Shaping a minibinder for a Limimaricola polyketide cyclase

The site is a greasy cavity between strands and helices, bordered by arginine and lysine. A binder has to fit nonpolar surface into it while accommodating those positive charges. The target is a Limimaricola protein annotated as polyketide cyclase / dehydrase and lipid transport, possibly one domain of it, and the binder has 68 residues. All structures and outcomes here are model predictions, untested by experiment.

Target sequence: MELTTRQPVAAPRDFVFAQASDFDAFERLALRRGIAVDTRGAGTARGWGAEVPIMGRTRRIEADLQRYDAPEGYEVLGRVSGVEVLVRVEVSAAAEGAALGLSVRLGAQGMTGKMALQPLALMRGSLESRMAAKLEGYAREIEARWARSRATA

Starting binder: QSREEVIERAMRLIERFLDRFFDGDDFDIDFLDEDEEEFDEEDRETIASTLAVLLAISLLAGLLFPSQ

Predicted complex (target, then binder):
Amino acid sequence: MELTTRQPVAAPRDFVFAQASDFDAFERLALRRGIAVDTRGAGTARGWGAEVPIMGRTRRIEADLQRYDAPEGYEVLGRVSGVEVLVRVEVSAAAEGAALGLSVRLGAQGMTGKMALQPLALMRGSLESRMAAKLEGYAREIEARWARSRATA
Amino acid sequence: QSREEVIERAMRLIERFLDRFFDGDDFDIDFLDEDEEEFDEEDRETIASTLAVLLAISLLAGLLFPSQ
Repeated sequence: MELTTRQPVAAPRDFVFAQASDFDAFERLALRRGIAVDTRGAGTARGWGAEVPIMGRTRRIEADLQRYDAPEGYEVLGRVSGVEVLVRVEVSAAAEGAALGLSVRLGAQGMTGKMALQPLALMRGSLESRMAAKLEGYAREIEARWARSRATA
Repeated sequence: QSREEVIERAMRLIERFLDRFFDGDDFDIDFLDEDEEEFDEEDRETIASTLAVLLAISLLAGLLFPSQ
């Protein structure tokens, strides 16, 4: 099961990539939402883990940065409940600046993962629509940051 | 309860989770435990695993999209 969306961003490719790959900022945001994230490694060799209580049981989420190719893109592989979650971020050059692509691929690792994915298959369209709306909002925010950085330079 | 009613409740729970995480709302950790007792043990384990996967997606997407 794969979810894909892409948005134009009126900002330079390297600026867009720098925003989308600011892992330190993203770690701080998780902590603000009450999610204690343990970190492994640094820079382009990062991994993360988190434990969250869900329906009476603590669940562990593991994620590792697998590919980091500035300013083109990166990949994070997540693992949870017998499901691999491959997140791919791609930034390409475009006439108006850049294009920001996000794809999420879900793969089952055995019966537990297959069962976890069944309800998600019923909701694929909703998931993809919400992901597209989220990326669009982020693309507009990056454009606003770019405009502000030019005004203060 | 009929199987169809269980499925409908599960889908509503998943939709509430999506509204809170994909739309950037504050995460309430107690929400994830809210409806655990409304399902039998087998259905609860499946739904909990699904929510854990959605949480992983939301965290990875939320880390990319820190605000609306």

Mutations are always in the binder, and target residues are labelled as such. Each variant is made from and compared with the baseline, the best design so far, which begins as the starting binder.

1. E45Y/L64I. E45, on helix 3, forms salt bridges with target R57 and R59; L64, in the tail, touches target Y74 and hydrogen-bonds through its backbone to target Y138. Here's what the pair does to predicted affinity: it stays about the same. Y45 lies against both arginines, and I64 keeps the backbone bond while reaching target A20, V89 and L102. The new packing may offset the lost ion pairs. The baseline stands.

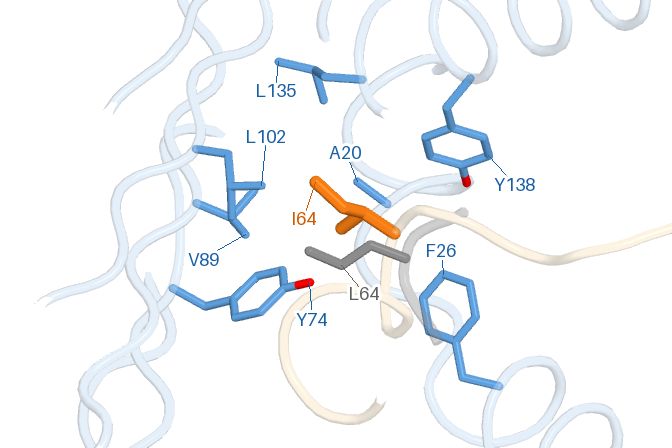
L64I near target A20, Y74, V89, L102 and Y138, with the old side chain gray, the new one orange and target residues blue. In every panel, a dashed line is a polar contact in that particular model; the discussion ignores those that don't recur across predictions.

2. L54V/L64F. L54, on helix 3, rests against target L120 and L127, and L64 contacts target Y74 and Y138. The pair appears to have little effect on predicted binding, and is dropped. The shorter V54 reaches only target L120, and F64 finds no lasting partner. New salt bridges, from binder E15 to target R130 and binder E41 to target R57, may compensate.

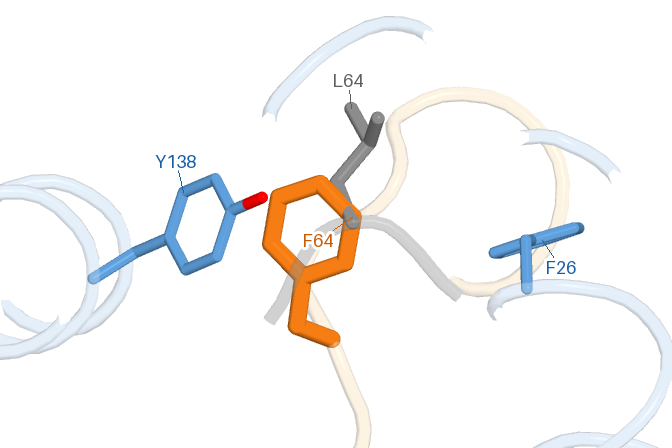
L64F near target F26 and Y138, with the old binder overlaid on the new pose.

3. L18K/F65I/Q68H. L18, on helix 1, touches target L127 and R130. In the tail, F65 sits among target L102, L135 and Y138, and Q68 grazes target E141. Flagging this variant as probably indistinguishable from the baseline in the model; it is not kept. K18 lies along target M123 and L127 and hydrogen-bonds to target S126, perhaps balancing repulsion from target R130. I65 meets target F26 and Y138, while H68 stays peripheral.

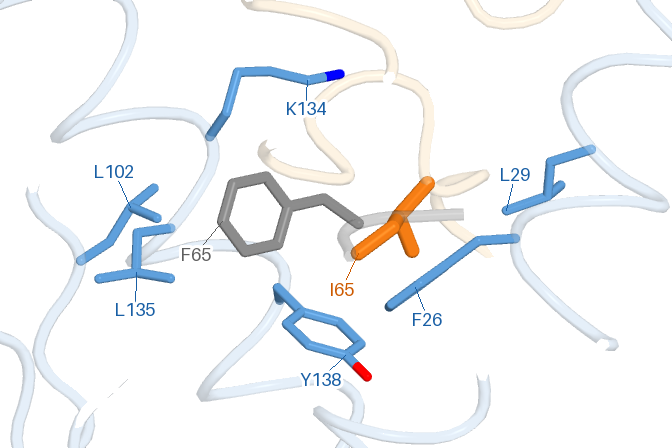
F65I among target F26, L102, L135 and Y138.

4. D23S/E45Q/L51M. D23 pairs with target R130, E45 pairs with target R57 and R59, and L51 touches target I54. Our calculations indicate that the set is roughly neutral toward complex formation, so the baseline stands. S23 disengages, Q45 hydrogen-bonds to target R59, and M51 spans target I54 and M55. The original salt bridges seem dispensable, though binder E41 supplies a substitute with target R57.

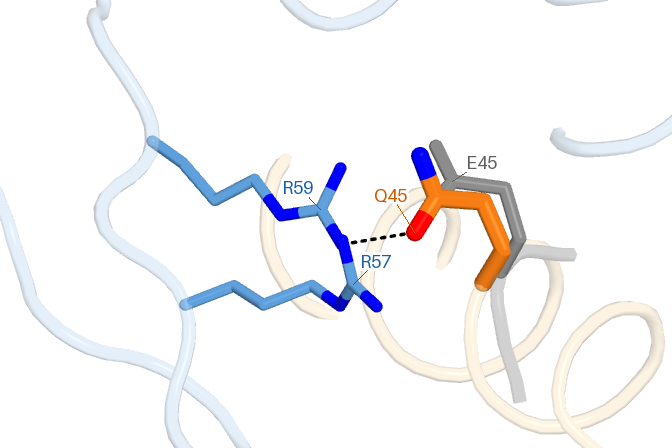
E45Q beside target R57 and R59.

5. L55R/I57M/L63D. On helix 3, L55 contacts target V52 and I61, and I57 contacts target V104 and L106; L63, just past the helix, touches target F26. Binding is modelled for the set, which neither clearly helps nor hurts and is not kept. R55 retains target V52, and M57 and D63 keep their predecessors' partners. Arginine's long aliphatic stem may partly stand in for leucine, but the contacts do not explain the tolerance of aspartate.

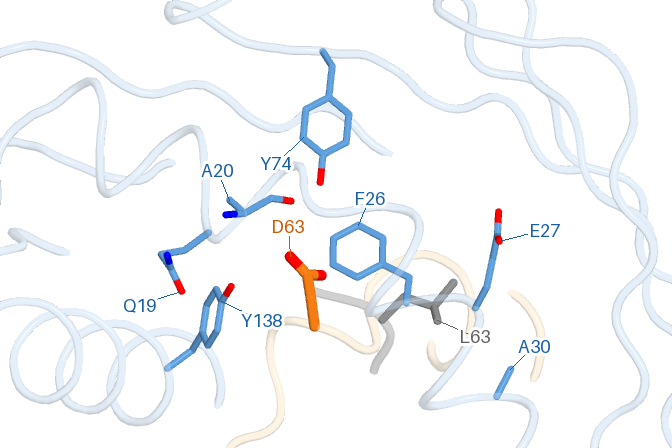
L63D near target F26, E27, A30 and Y74.

6. D23S/L63K. D23 forms a salt bridge with target R130, and L63 leans on target F26. The predictions suggest the pair probably leaves the binder binding about as tightly, and the baseline holds. S23 only brushes target K134, while K63 lies against target F23, A25 and Y74. Binder D26 gains a salt bridge with target R32, which may make up for the one lost.

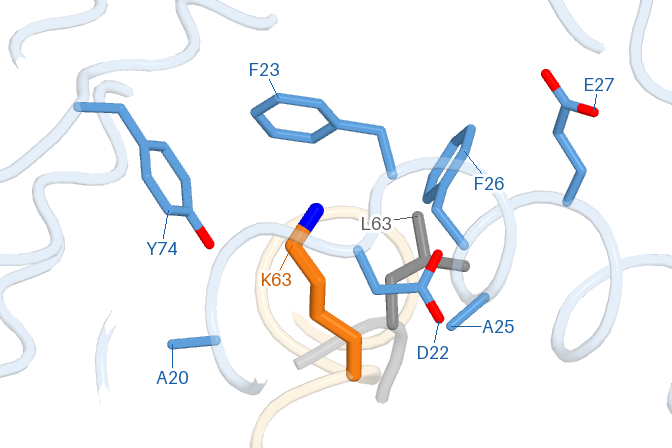
L63K near target F23, A25, F26 and Y74.

7. E45M/L54D/L55E. E45 pairs with target R57 and R59, L54 touches target L120 and L127, and L55 touches target V52 and I61. Here's what these mutations do to predicted affinity: they lower it sharply, and are discarded. The model cannot place the binder reliably, so new contacts are unknown. Forcing adjacent carboxylates against nonpolar residues is the likely cost, since they must shed water with little in return, but no mutation is isolated.

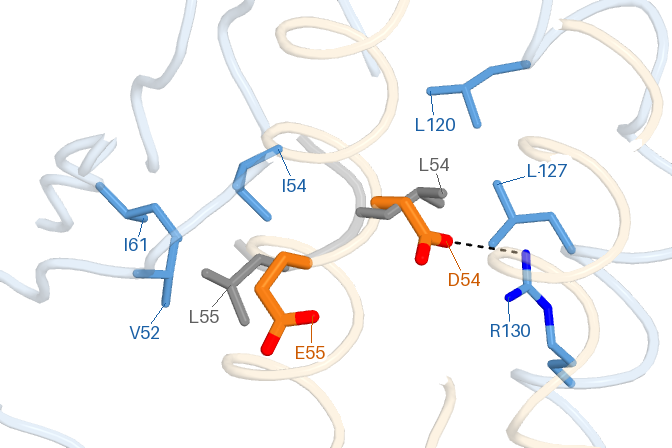
L55E and L54D with target V52, I54, I61, L120 and L127.

8. S49N/I57A/L63M. S49, on helix 3, only skims target R59, S81, T112 and A116. I57 contacts target V104 and L106, and L63 contacts target F26. The set appears to improve predicted binding and becomes the baseline. N49 hydrogen-bonds to target S81, A57 makes only faint contact with the strands, and M63 stays on target F26. The longer amide plausibly reaches a partner that serine could not, and alanine may let the helix settle differently, though the credit cannot be divided.

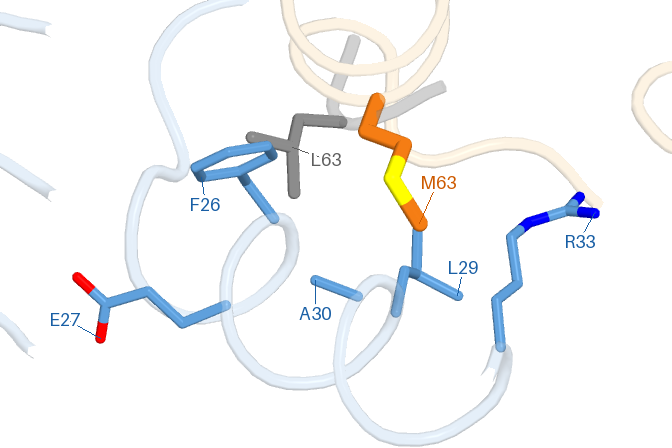
L63M near target F26, L29, A30 and R33.

9. D25S/E45D/A52E. D25, in a loop, has no lasting partner; E45 pairs with target R57 and R59; A52, on helix 3, touches target R59. Flagging this variant as probably level with the new baseline in predicted binding; it is dropped. S25 stays free and the shorter D45 hardly reaches the arginines. E52 forms a salt bridge with target R59 and a hydrogen bond with target S81, so the ion pairing seems simply to move along the helix.

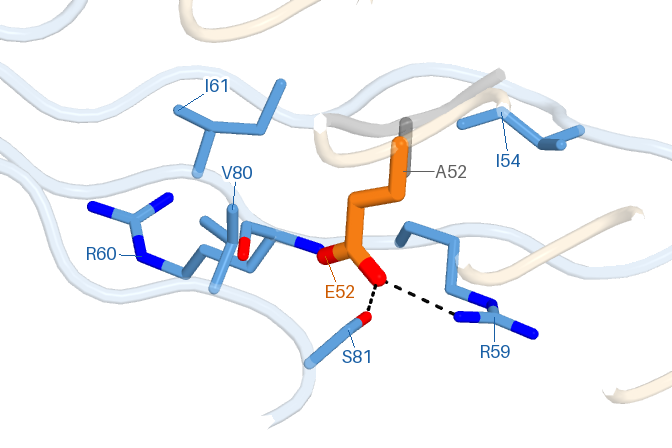
A52E near target I54, R59, V80 and S81.

10. L18D/A52L. L18 contacts target L127 and R130, and A52 contacts target R59. Our calculations indicate that the pair is close to neutral toward complex formation, and it is not kept. D18 pairs with target R130, which binder E15 releases, apparently exchanging one acid for another. L52 spreads across target I54, R59, I61 and V80. Position 52 seems to have room for larger side chains, with no evident reward.

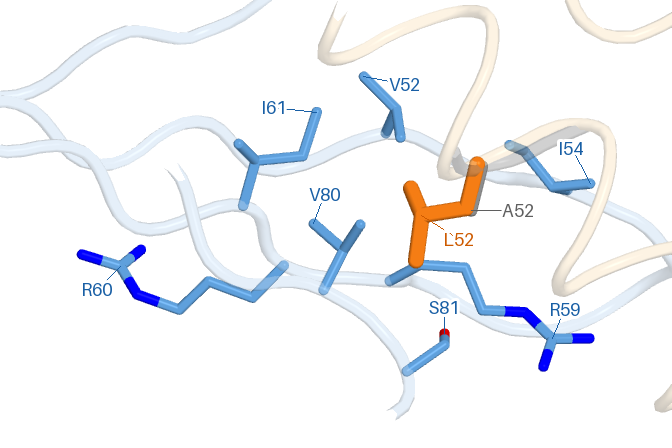
A52L among target I54, R59, I61 and V80.

11. I14Q/I29V. I14, on helix 1, touches target L120 and M123. I29, on helix 2, contacts target G34, I35 and V52, with a backbone hydrogen bond to target R33. Binding is modelled for the pair, which hurts it and is discarded. Q14 retains only target M123 and V29 only target V52, and binder M11 leaves target M123. Thinner hydrophobic packing at either site could be responsible.

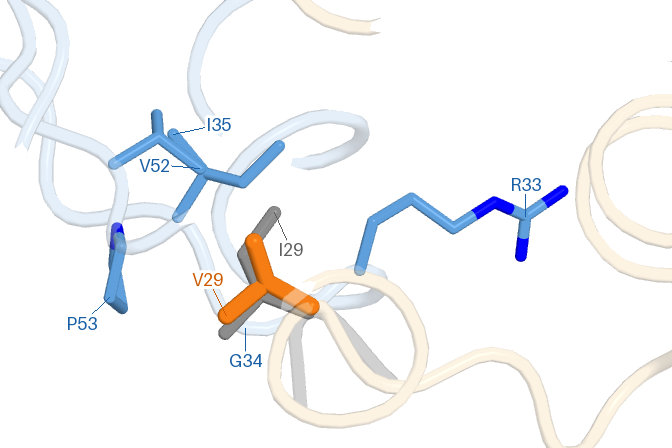
I29V beside target R33, G34, I35 and V52.

12. F27W/F65M. F27, in a loop, lies against target R33, and F65 against target L135 and Y138. By prediction, the pair probably leaves the binder holding on about as tightly, so the baseline stands. W27 keeps target R33 and M65 keeps target Y138. Either aromatic ring can plausibly lie along the arginine, and position 65 again seems not to need a ring.

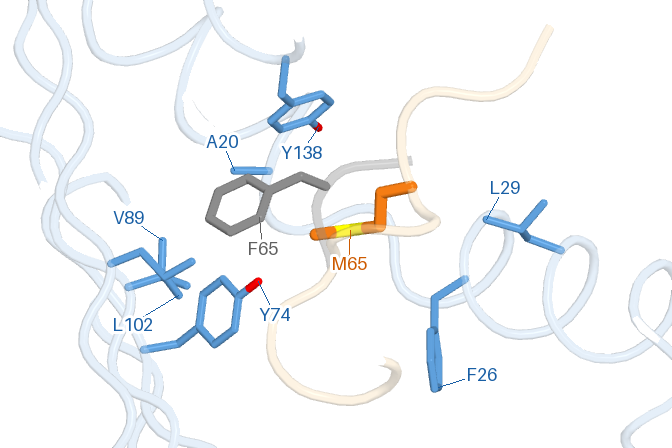
F65M near target F26, L102 and Y138.

13. I14M/D19E/F21D. On helix 1, I14 touches target L120 and M123, D19 pairs with target R130, and F21 contacts target R33, including through a backbone hydrogen bond. Here's what the set does to predicted affinity: very little, and it is dropped. M14 keeps its predecessor's partners and adds target P119. E19 disengages, while D21 pairs with target K134. Preserved hydrophobic contact and a relocated salt bridge could account for the tie.

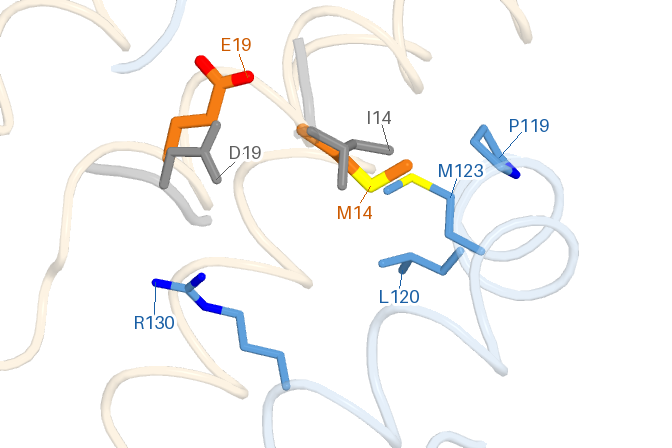
I14M and D19E near target P119, L120, M123 and R130.

14. F22Y/L55H/L60F. F22, on helix 1, contacts target K134. L55 touches target I35, V52 and I61, and L60, late in helix 3, touches target A63, V76 and V85. The set appears to impair predicted binding and is discarded. Y22 adds target R130 and M131, H55 keeps only target V52, and F60 shifts toward target F26 and I61. Binder F21 and I29 lose their backbone bonds to target R33. Rigid rings may fit the cavity less well than leucines, though the cause is not isolated.

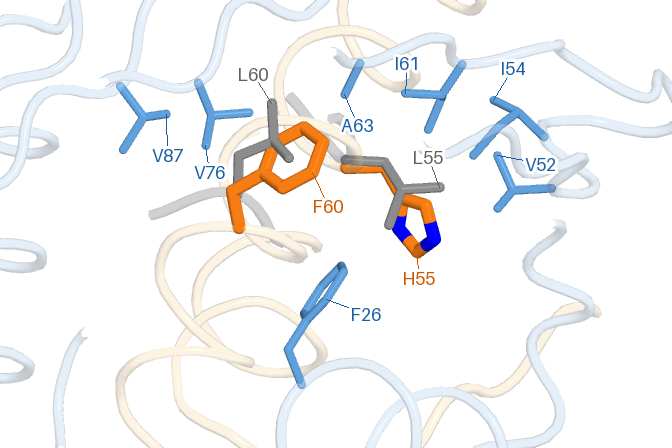
L60F and L55H among target F26, V52, I61, A63 and V76.

15. D25F/L60V. D25 has no regular partner, and L60 sits against target A63, V76 and V85. Flagging this pair as probably looser than the baseline in the model; it is not kept. F25 reaches target R33, whose backbone bonds with binder F21 and I29 disappear, and V60 touches target V76 and V87. Larger and smaller replacements at position 60 have both accompanied a decline, hinting that leucine's shape suits it, though neither came alone.

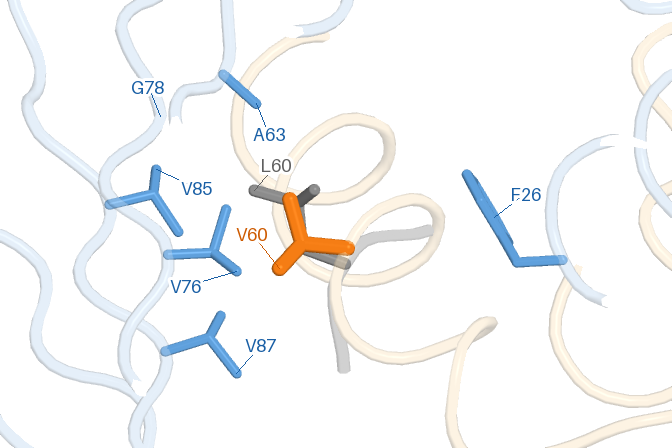
L60V among target A63, V76, V85 and V87.

16. T46F/F65Q. T46, early in helix 3, touches target M115, and F65 touches target L135 and Y138. Our calculations indicate that the pair favors complex formation, and it becomes the baseline. F46 covers target M115 and P119, while Q65 moves to target K134. The ring plausibly buries more of this nonpolar patch than threonine can, but the glutamine may contribute too.

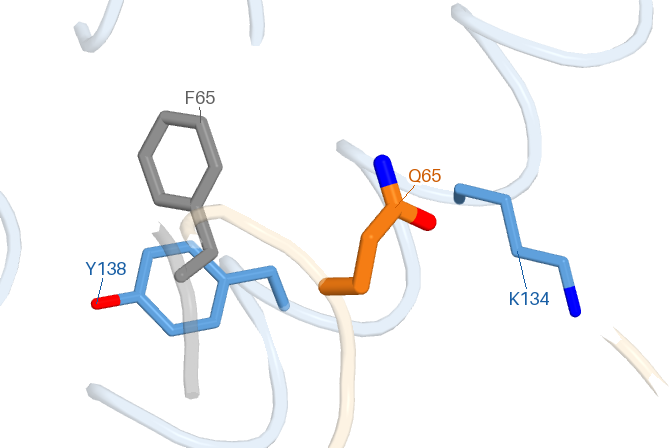
F65Q near target K134 and Y138, with the old binder overlaid on the new pose.

17. I14V/A61S/Q65F. I14 contacts target P119, L120 and M123; A61, on helix 3, grazes target V87, L102 and V104; Q65 touches target K134. Binding is modelled for the set, which neither clearly helps nor hurts and is dropped. V14 keeps target L120 and M123, S61 meets target L102, and F65 returns to target Y138. Restoring that phenylalanine at no net cost points toward F46 as the source of the previous gain, although the accompanying mutations leave doubt.

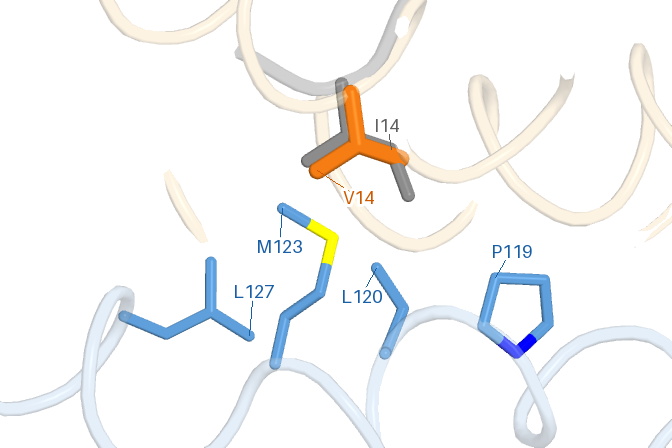
I14V beside target P119, L120, M123 and L127.

18. D33Q/L59A/M63K. D33, on helix 2, hydrogen-bonds to the backbone of target M55. L59, on helix 3, contacts target A30 and I35, and M63 sits among target F23, F26 and Y74. By prediction, the set probably leaves the binder binding less tightly, and it is discarded. Q33 bonds to the backbone of target P53 and G56, A59 only brushes target F26, and K63 keeps the aromatic neighbors. Lost leucine packing is a plausible cost; lysine, tolerated here in variant 6, is a less certain one.

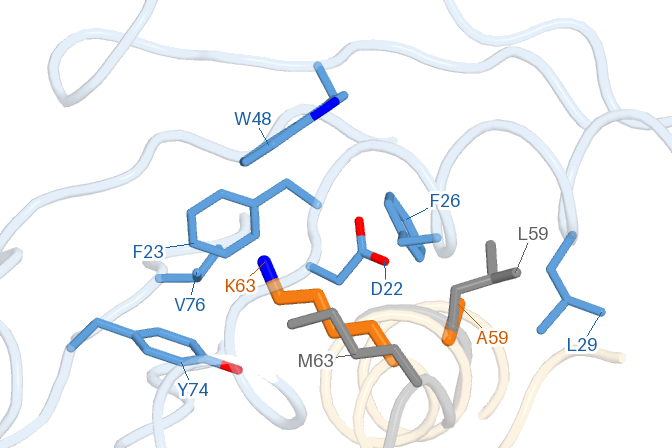
M63K and L59A near target F23, F26, L29 and Y74.

19. A61F/M63K. A61 lightly contacts target V87, L102 and V104, and M63 touches target F23, F26 and Y74. Here's what the pair does to predicted affinity: it lowers it, so the baseline stands. F61 reaches target L102, M131 and K134, K63 loses target Y74, and binder L60 leaves target A63. The ring may crowd the helix end, or lysine may be a poorer match than methionine now that the baseline has changed.

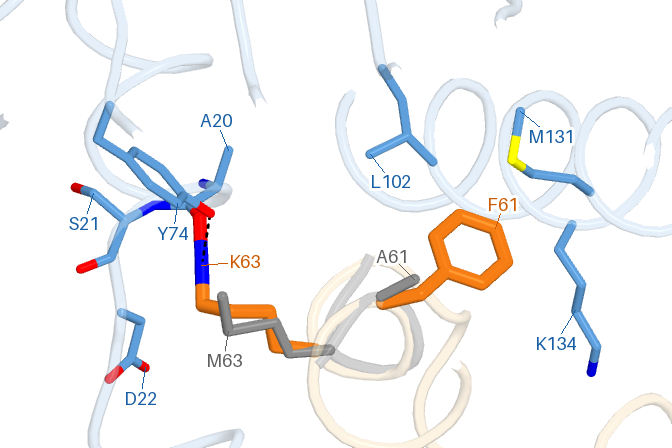
M63K and A61F near target Y74, L102, M131 and K134.

The best design is variant 16, carrying T46F/S49N/I57A/L63M/F65Q. It is predicted to bind far better than the start, with a confidently modelled interface.

Final binder: QSREEVIERAMRLIERFLDRFFDGDDFDIDFLDEDEEEFDEEDREFIANTLAVLLAASLLAGMLQPSQ

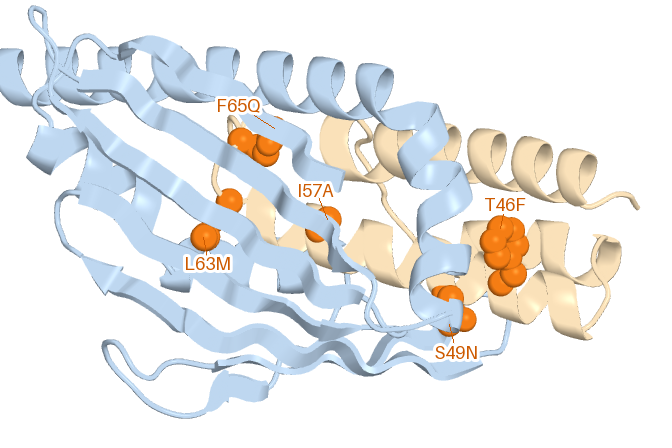
The whole final complex, with the target pale blue, the binder pale orange and side chains that differ from the start as orange spheres.

The predictions favor an interface carried by the nonpolar side chains of helix 3 and the tail. Binder V53 and L54 meet target L120, L55 and L59 meet target I35, L60 faces target V76 and V87, and L64 reaches target V89 and L102. Methionine suits position 63, among target aromatics. The gains come with an aromatic at 46 over target M115 and P119, an amide at 49 bonding to target S81, and alanine at 57, though none is tested alone. On helix 1, position 14 seems to want a hydrophobic side chain against target L120 and M123.

The model is lenient about position 65 and about which acids meet target R57, R59, R130 and K134. It disfavors variants with acids at both 54 and 55, glutamine at 14 with valine at 29, a replacement for L60, or lysine at 63 combined with either alanine at 59 or a bulky ring at 61.